# Nanobody variants against a Thermoprotei DUF211 protein

The surface covered by this nanobody lay where a helix meets several strands of its target, a DUF211 domain-containing protein from Thermoprotei. It combined aliphatic side chains with a run of aspartates. All structures and binding effects described here were computed, and none was measured.

Target sequence: MKVAVVRVVFDVLKPRELDSTDLARSLCELNGVSLVNIVVREVDVRTETIRLIVEGADVDIDDVLDKLDEMGCAVRSIDSVTAKRQGEQQ

Starting nanobody: QWQLVESGGGLVQAGGSLRLSCTASGFIFKNYVMGWYRQTAGNEREWVAFILSRHIPIYADSVKGRFTISRDNAKNTVYLQMNSLKPEDTAVYYCAAGESANFLFVGSDETYWGQGTPVTVSS

Here is the predicted structure of the unmutated complex.
Amino acid sequence: MKVAVVRVVFDVLKPRELDSTDLARSLCELNGVSLVNIVVREVDVRTETIRLIVEGADVDIDDVLDKLDEMGCAVRSIDSVTAKRQGEQQ
Amino acid sequence: QWQLVESGGGLVQAGGSLRLSCTASGFIFKNYVMGWYRQTAGNEREWVAFILSRHIPIYADSVKGRFTISRDNAKNTVYLQMNSLKPEDTAVYYCAAGESANFLFVGSDETYWGQGTPVTVSS
Repeated sequence: MKVAVVRVVFDVLKPRELDSTDLARSLCELNGVSLVNIVVREVDVRTETIRLIVEGADVDIDDVLDKLDEMGCAVRSIDSVTAKRQGEQQ
Repeated sequence: QWQLVESGGGLVQAGGSLRLSCTASGFIFKNYVMGWYRQTAGNEREWVAFILSRHIPIYADSVKGRFTISRDNAKNTVYLQMNSLKPEDTAVYYCAAGESANFLFVGSDETYWGQGTPVTVSS
């Protein structure tokens, strides 16, 4: 029986100058990630508050955090984690 | 050899507060995800709150808004401030440490566990 994280919801402060589409594309390149959804909640002079949803077959939370840090984002909290038991195949 | 030592448990009336502490040794504390589980008699341990090495917290729905997790890397200590306590919060609370956030959610033999500190909330 193997359990993997398949969905994580982050509360993120993103630099205003970083396009949400560029962030989504970069995160989709991570191993185990197949879908990224970004909802902008609040826009300030220098930052945007976003709800970041990352889904996939085996999401590595630390890899997502590392990528966000590289792109200048700050994570304020992880609001949801979904794990799923995967069927074993030969 | 690693060690996790919990303290701060006890008896408290409903609506009251307790602050749990867990002091760690034998591993590089700042690199670990720290957190708390709890267990009632005859039940599986359930996770309560985690705080990542980057001070990012996550809470179980049942405690969100009432409990606050924090860490002090200089003191190798993680704290759980428990406010507005309810009788259903009665449990043995265990400190836990893991090398990655996924590790604590998916379960592993590599999770470090403390001995537990009992908390009783009377009505």

Residues are numbered sequentially along each chain, with no antibody numbering scheme. In the starting design, the binder's CDR2 loop lay against target Leu65 and Asp66 in the helix and the strand around Ile78. Its CDR3 loop reached target Ile61 and Asp62 in the helix and Val3, Ala4, Val5 and Val81 in the strands.

1. The first candidate changed proline 57 to leucine in CDR2. The proline's backbone had formed a hydrogen bond with the backbone of target Ile78. In the prediction, the change seemed unfavorable to binding relative to the starting design. The variant could not be placed reliably, so its contacts were unknown. Proline restricts the backbone and may have held this stretch in a shape suited to pairing with the target strand.

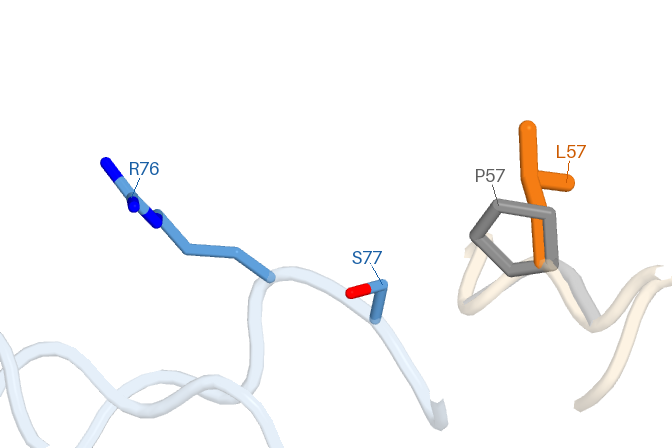
Proline 57 to leucine, with the old side chain in gray, the new one in orange, and target Arg76 and Ser77 in blue. The close-ups each come from a single predicted structure, whose polar contacts are dashed; some don't hold up in repeat predictions, and the text doesn't count them.

2. Valine 106 to phenylalanine altered a CDR3 residue that had rested against target Val3 and Ala4. By the model's reckoning, this variant was a weaker binder than the starting design. No dependable structure of the complex emerged. An aromatic ring may have been too bulky for a spot on the strand that accommodated valine.

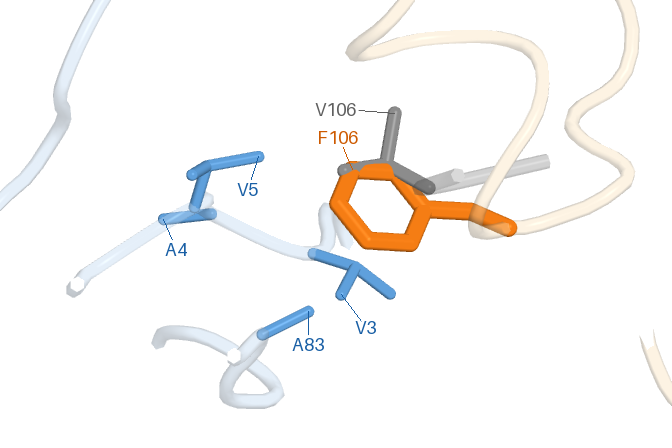
Valine 106 to phenylalanine, beside target Val3, Ala4, Val5 and Ala83.

3. In CDR2, isoleucine 58 was changed to proline. The isoleucine had lain against target Ile78 and Val81. The predicted result was a loss of binding compared with the starting design, and the binder's position became uncertain. Proline lacks a backbone amide hydrogen, and placing it directly after binder Pro57 could have distorted the segment running along the target strand.

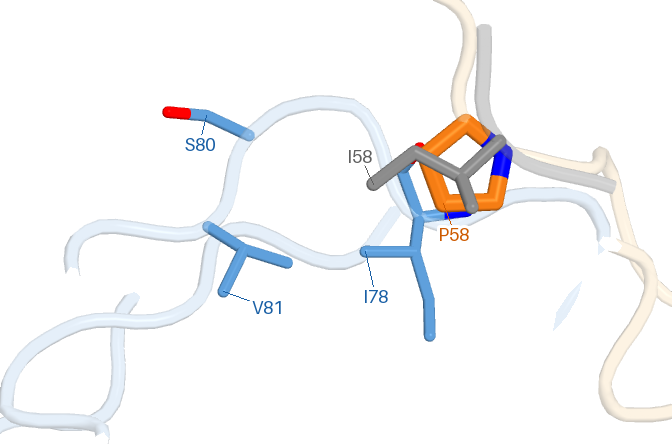
Isoleucine 58 to proline, laid onto the earlier design's pose, with target Ile78, Ser80 and Val81.

4. Serine 100 to valine replaced a CDR3 residue that had only grazed target Asp62. With valine present, modelled binding appeared diminished, and the starting design remained the best design so far. There was no trustworthy geometry to inspect. A branched, nonpolar side chain was plausibly a poor neighbor for the charged aspartate.

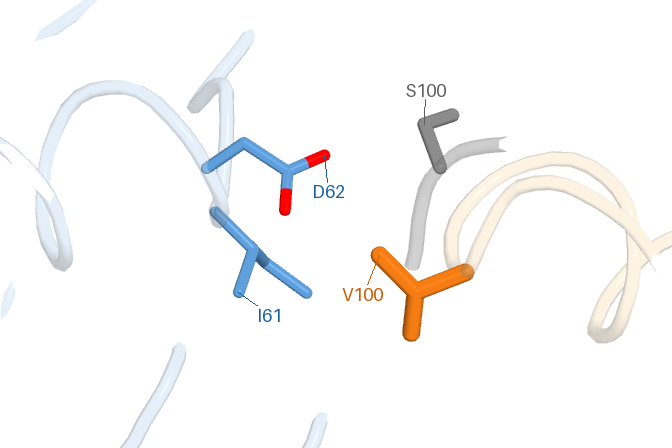
Serine 100 to valine, superimposed on the earlier design's pose, with target Ile61 and Asp62.

5. This candidate changed proline 57 to histidine, at the CDR2 position whose backbone paired with target Ile78. It underperformed the starting design in predicted binding and gave no well-defined complex. Since polar histidine and nonpolar leucine both fared worse, the likelier cause was the loss of proline's backbone constraint.

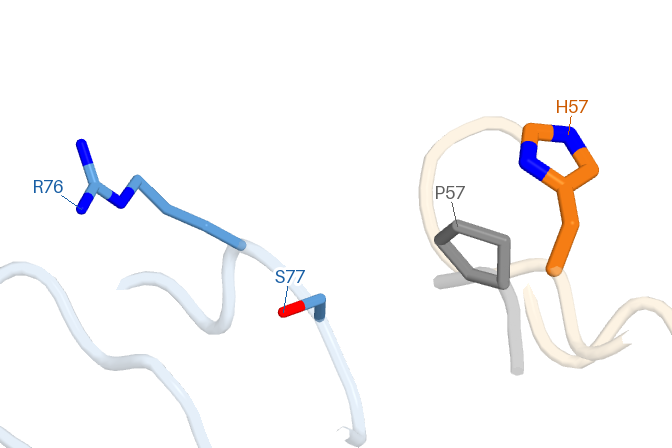
Proline 57 to histidine, near target Arg76 and Ser77.

6. Asparagine 102 was changed to serine in CDR3. The asparagine had touched target Val5 and Ile61 and hydrogen-bonded to the backbone of Val59 and Ile61. Placed in the starting design, serine seemed to weaken computed binding. Its contacts could not be established, but it may have been too short to reach the same backbone groups at the start of the helix.

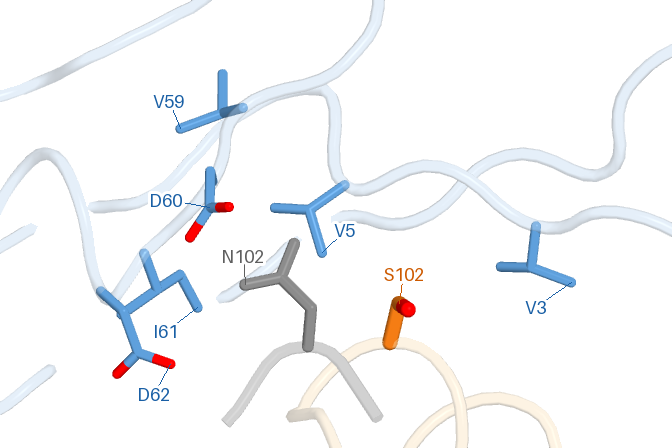
Asparagine 102 to serine, among target Val3, Val5, Val59, Asp60, Ile61 and Asp62.

7. Phenylalanine 105 to serine exchanged a CDR3 side chain that had leaned on target Val81. The model rated the variant a weaker binder than the starting design and did not settle on a convincing placement. A small, polar serine probably left this hydrophobic part of the strand poorly covered.

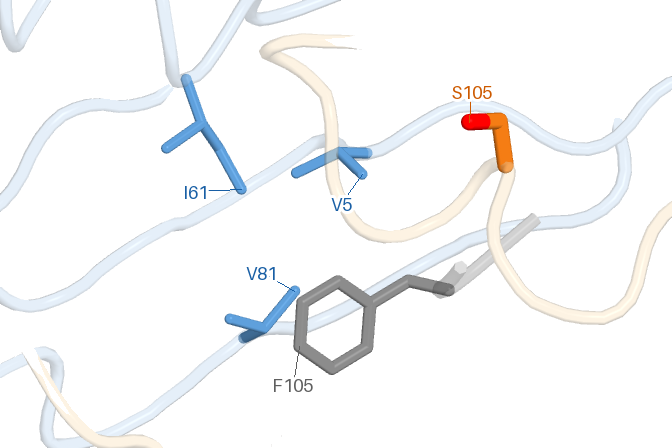
Phenylalanine 105 to serine, overlaid on the earlier design's pose, with target Val5, Ile61 and Val81.

8. Asparagine 102 to isoleucine replaced the CDR3 amide that had bonded to the backbone of target Val59 and Ile61 and sat against Val5. The expected result was a loss of binding relative to the starting design. The bound arrangement was again uncertain. Isoleucine is close to asparagine in size, but its side chain cannot form hydrogen bonds. Taken with the serine result, this suggested that the position needed both reach and polarity.

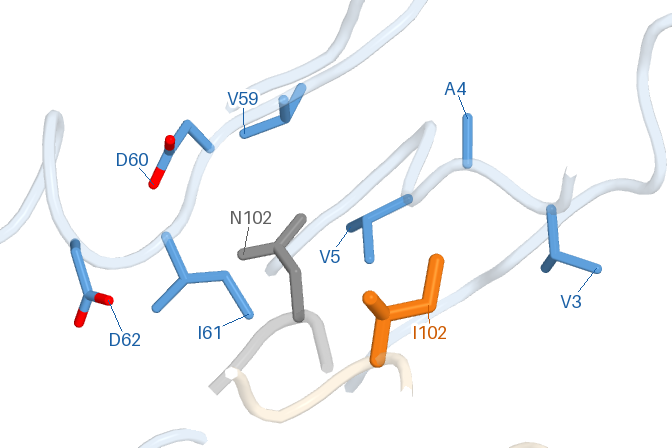
Asparagine 102 to isoleucine, with target Val3 through Val5 and Val59 through Asp62.

9. Alanine 101 was changed to serine in CDR3. The alanine had contacted target Ile61, and its backbone had hydrogen-bonded to Asp62. Predicted binding appeared unaffected, so the starting design was retained. Serine preserved those contacts and added a hydrogen bond to Asp62. That bond may have done little more than repay the cost of removing water from the polar groups.

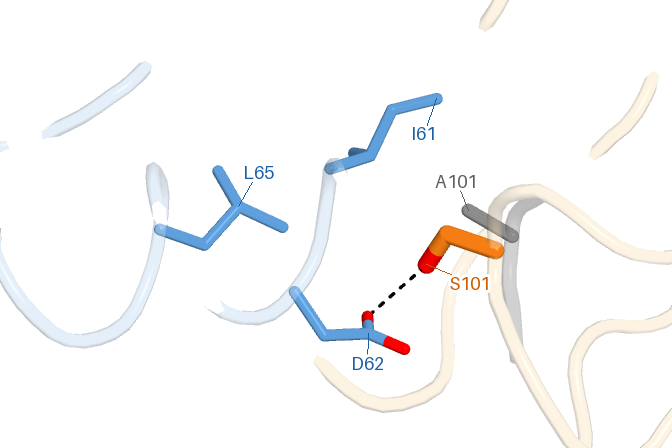
Alanine 101 to serine, beside target Ile61, Asp62 and Leu65.

10. Isoleucine 58 to valine shortened the CDR2 side chain that met target Ile78 and Val81. The candidate matched the starting design in computed binding and was not carried forward. Valine still touched Ile78 but no longer reached Val81, which suggested that the latter contact was dispensable. Unlike proline, valine shares isoleucine's preference for an extended backbone.

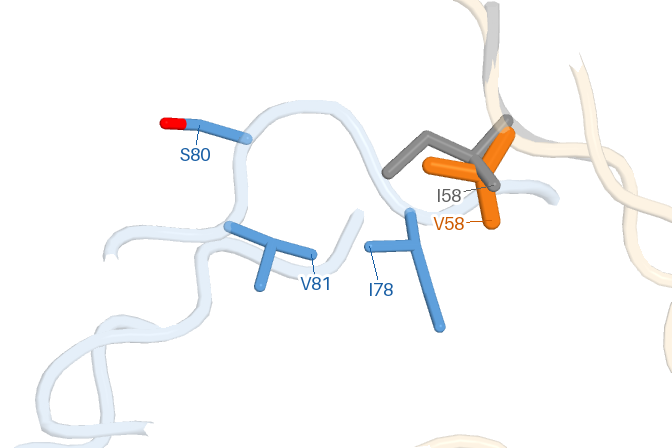
Isoleucine 58 to valine, with target Ile78, Ser80 and Val81.

11. Phenylalanine 105, the binder's CDR3 contact with target Val81, was changed to valine. The change seemed inconsequential for predicted binding, and the starting design stayed in place. Valine maintained the contact with Val81. Set beside the serine result, this implied that hydrophobic character mattered here and that an aromatic ring was optional.

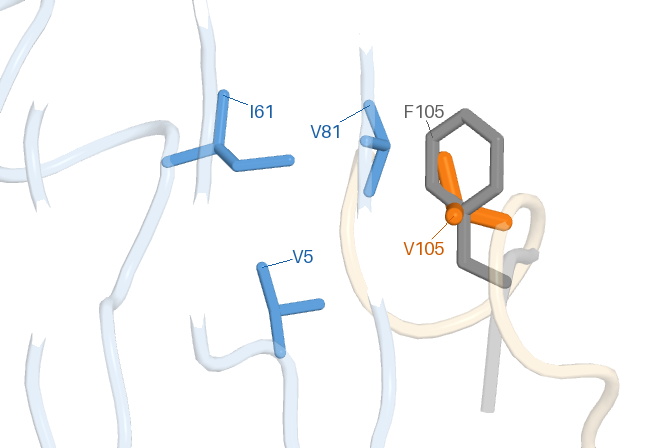
Phenylalanine 105 to valine, near target Val5, Ile61 and Val81.

12. Serine 100 was changed to arginine, at the CDR3 position that had made only glancing contact with target Asp62. By the model's reckoning, this variant was a far stronger binder than the starting design, and it became the best design so far. Arg100 formed salt bridges with target Asp60 and Asp63 and lay against Asp62, while binder Asn102 lost its packing against Ile61. The long, positively charged side chain probably complemented an acidic cluster that neither serine nor valine could engage in this way.

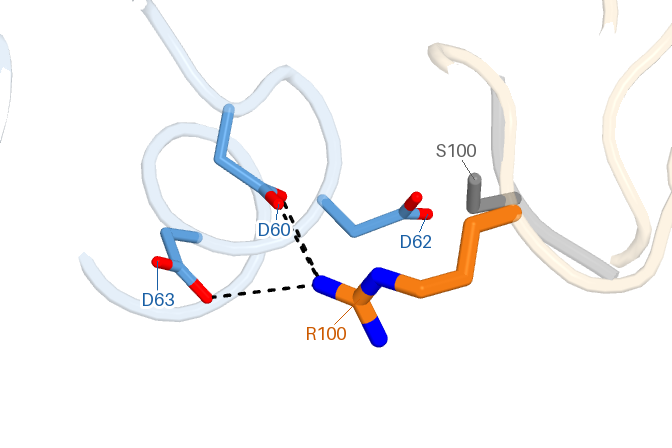
Serine 100 to arginine, with target Asp60, Asp62 and Asp63.

13. Phenylalanine 105 was changed to tyrosine in the Arg100 design, where the phenylalanine touched target Ile61 as well as Val81. The predicted result was weaker binding than in that design, and the change was dropped. Tyrosine kept the same partners. Elsewhere, binder Leu52 gained contact with target Leu65, and binder Val106 lost contact with target Ala4. These shifts did not clearly explain the result, though the hydroxyl may have been costly in nonpolar surroundings.

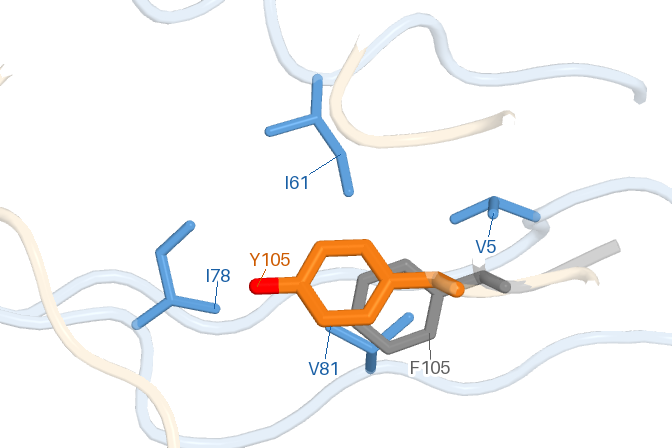
Phenylalanine 105 to tyrosine, among target Val5, Ile61, Ile78 and Val81.

14. Phenylalanine 105 to isoleucine, also made in the Arg100 design, replaced the ring lying against target Ile61 and Val81. With isoleucine present, modelled binding appeared enhanced, and the candidate carrying Arg100 and Ile105 became the best design so far. Isoleucine kept the contact with Val81 and met Val5 in place of Ile61. Its branched shape may have fitted these strand valines more closely than a flat ring, with more reach than valine offered.

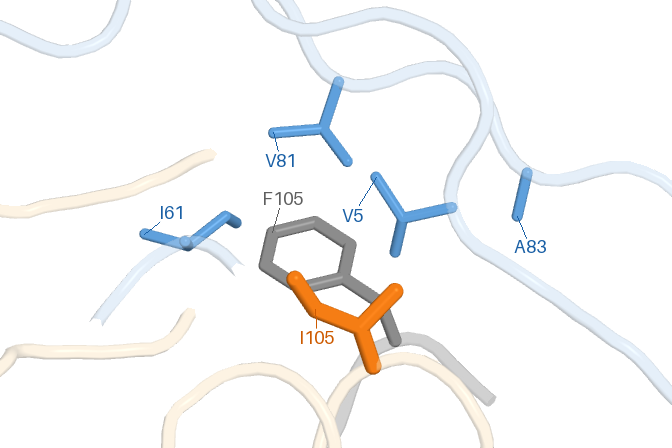
Phenylalanine 105 to isoleucine, with target Val5, Ile61, Val81 and Ala83.

15. Phenylalanine 103 to serine altered a CDR3 residue that had no persistent contact with the target. In predicted binding, the candidate stood level with the best design so far, and the change was not kept. Serine made no lasting contact either, so this side chain probably contributed little to the interface.

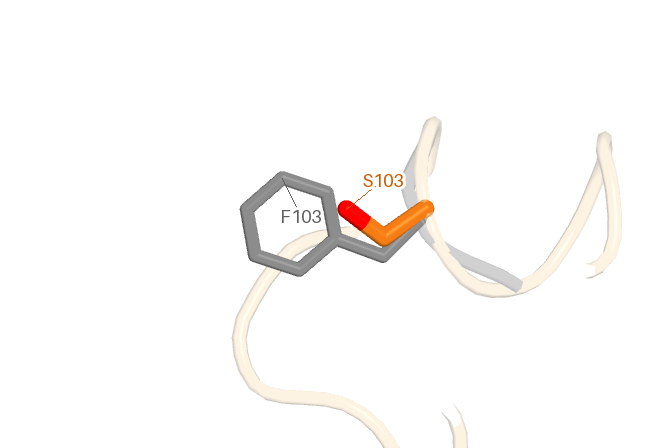
Phenylalanine 103 to serine, with no target residue close enough to be drawn.

16. Arginine 54 was changed to tyrosine in CDR2. In the best design so far, the arginine lay against target Leu65, hydrogen-bonded to its backbone, and formed salt bridges with Asp66 and Asp69. The change seemed unfavorable to computed binding and was not adopted. Tyrosine still touched Leu65 and made a hydrogen bond to Asp66, but the salt bridges and the backbone bond were gone. A neutral hydroxyl was probably an inadequate substitute for positive charge on this acidic helix.

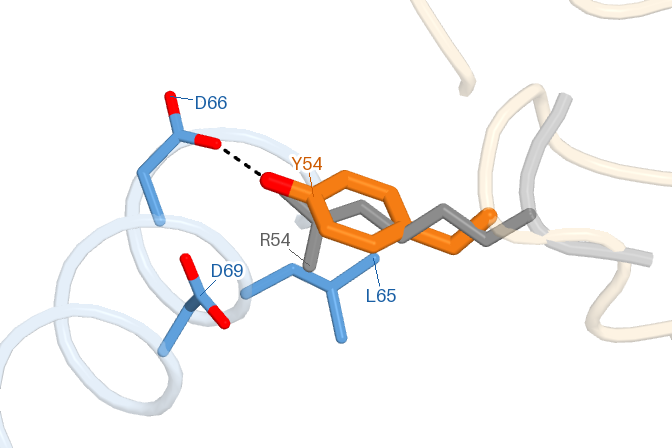
Arginine 54 to tyrosine, beside target Leu65, Asp66 and Asp69.

The best design overall was candidate 14, which combined serine 100 to arginine with phenylalanine 105 to isoleucine. It ranked far above the starting design in predicted binding, and its interface was modelled with moderate confidence.

Final nanobody: QWQLVESGGGLVQAGGSLRLSCTASGFIFKNYVMGWYRQTAGNEREWVAFILSRHIPIYADSVKGRFTISRDNAKNTVYLQMNSLKPEDTAVYYCAAGERANFLIVGSDETYWGQGTPVTVSS

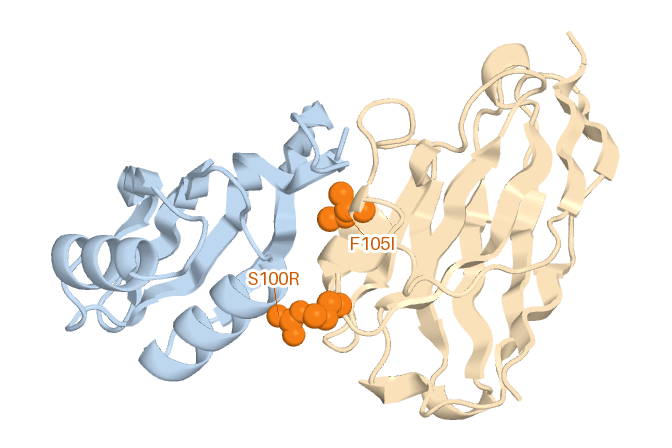
The whole final complex, with the target in pale blue, the binder in pale orange, and the side chains that differ from the start as orange spheres.

Against this target, the predictions favored long, positively charged side chains facing the aspartates in and beside the helix. Binder Arg100 paired with target Asp60 and Asp63 and gave the largest gain, while binder Arg54 paired with Asp66 and Asp69. Near the start of the helix, asparagine was preferred at binder position 102, probably for its hydrogen bonds to the target backbone. Either alanine or serine served at 101.

On the strands, the predictions favored branched aliphatic side chains: isoleucine at binder position 105 against target Val5 and Val81, valine at 106 against Val3, and isoleucine or valine at 58 against Ile78. Proline was preferred at 57, perhaps for loop shape, since its backbone bond was not among the final contacts. Binder Ile56 spanned target Leu65, Val75, Ser77 and Ile78, and the binder's framework Lys64 bonded to the backbone of target Asp79, but neither was varied.

The changes to avoid, according to the predictions, were tyrosine in place of the charge at 54, leucine or histidine at 57, proline at 58, nonpolar valine at 100, a shorter or nonpolar side chain at 102, a hydroxyl-bearing one at 105, and a bulky ring at 106.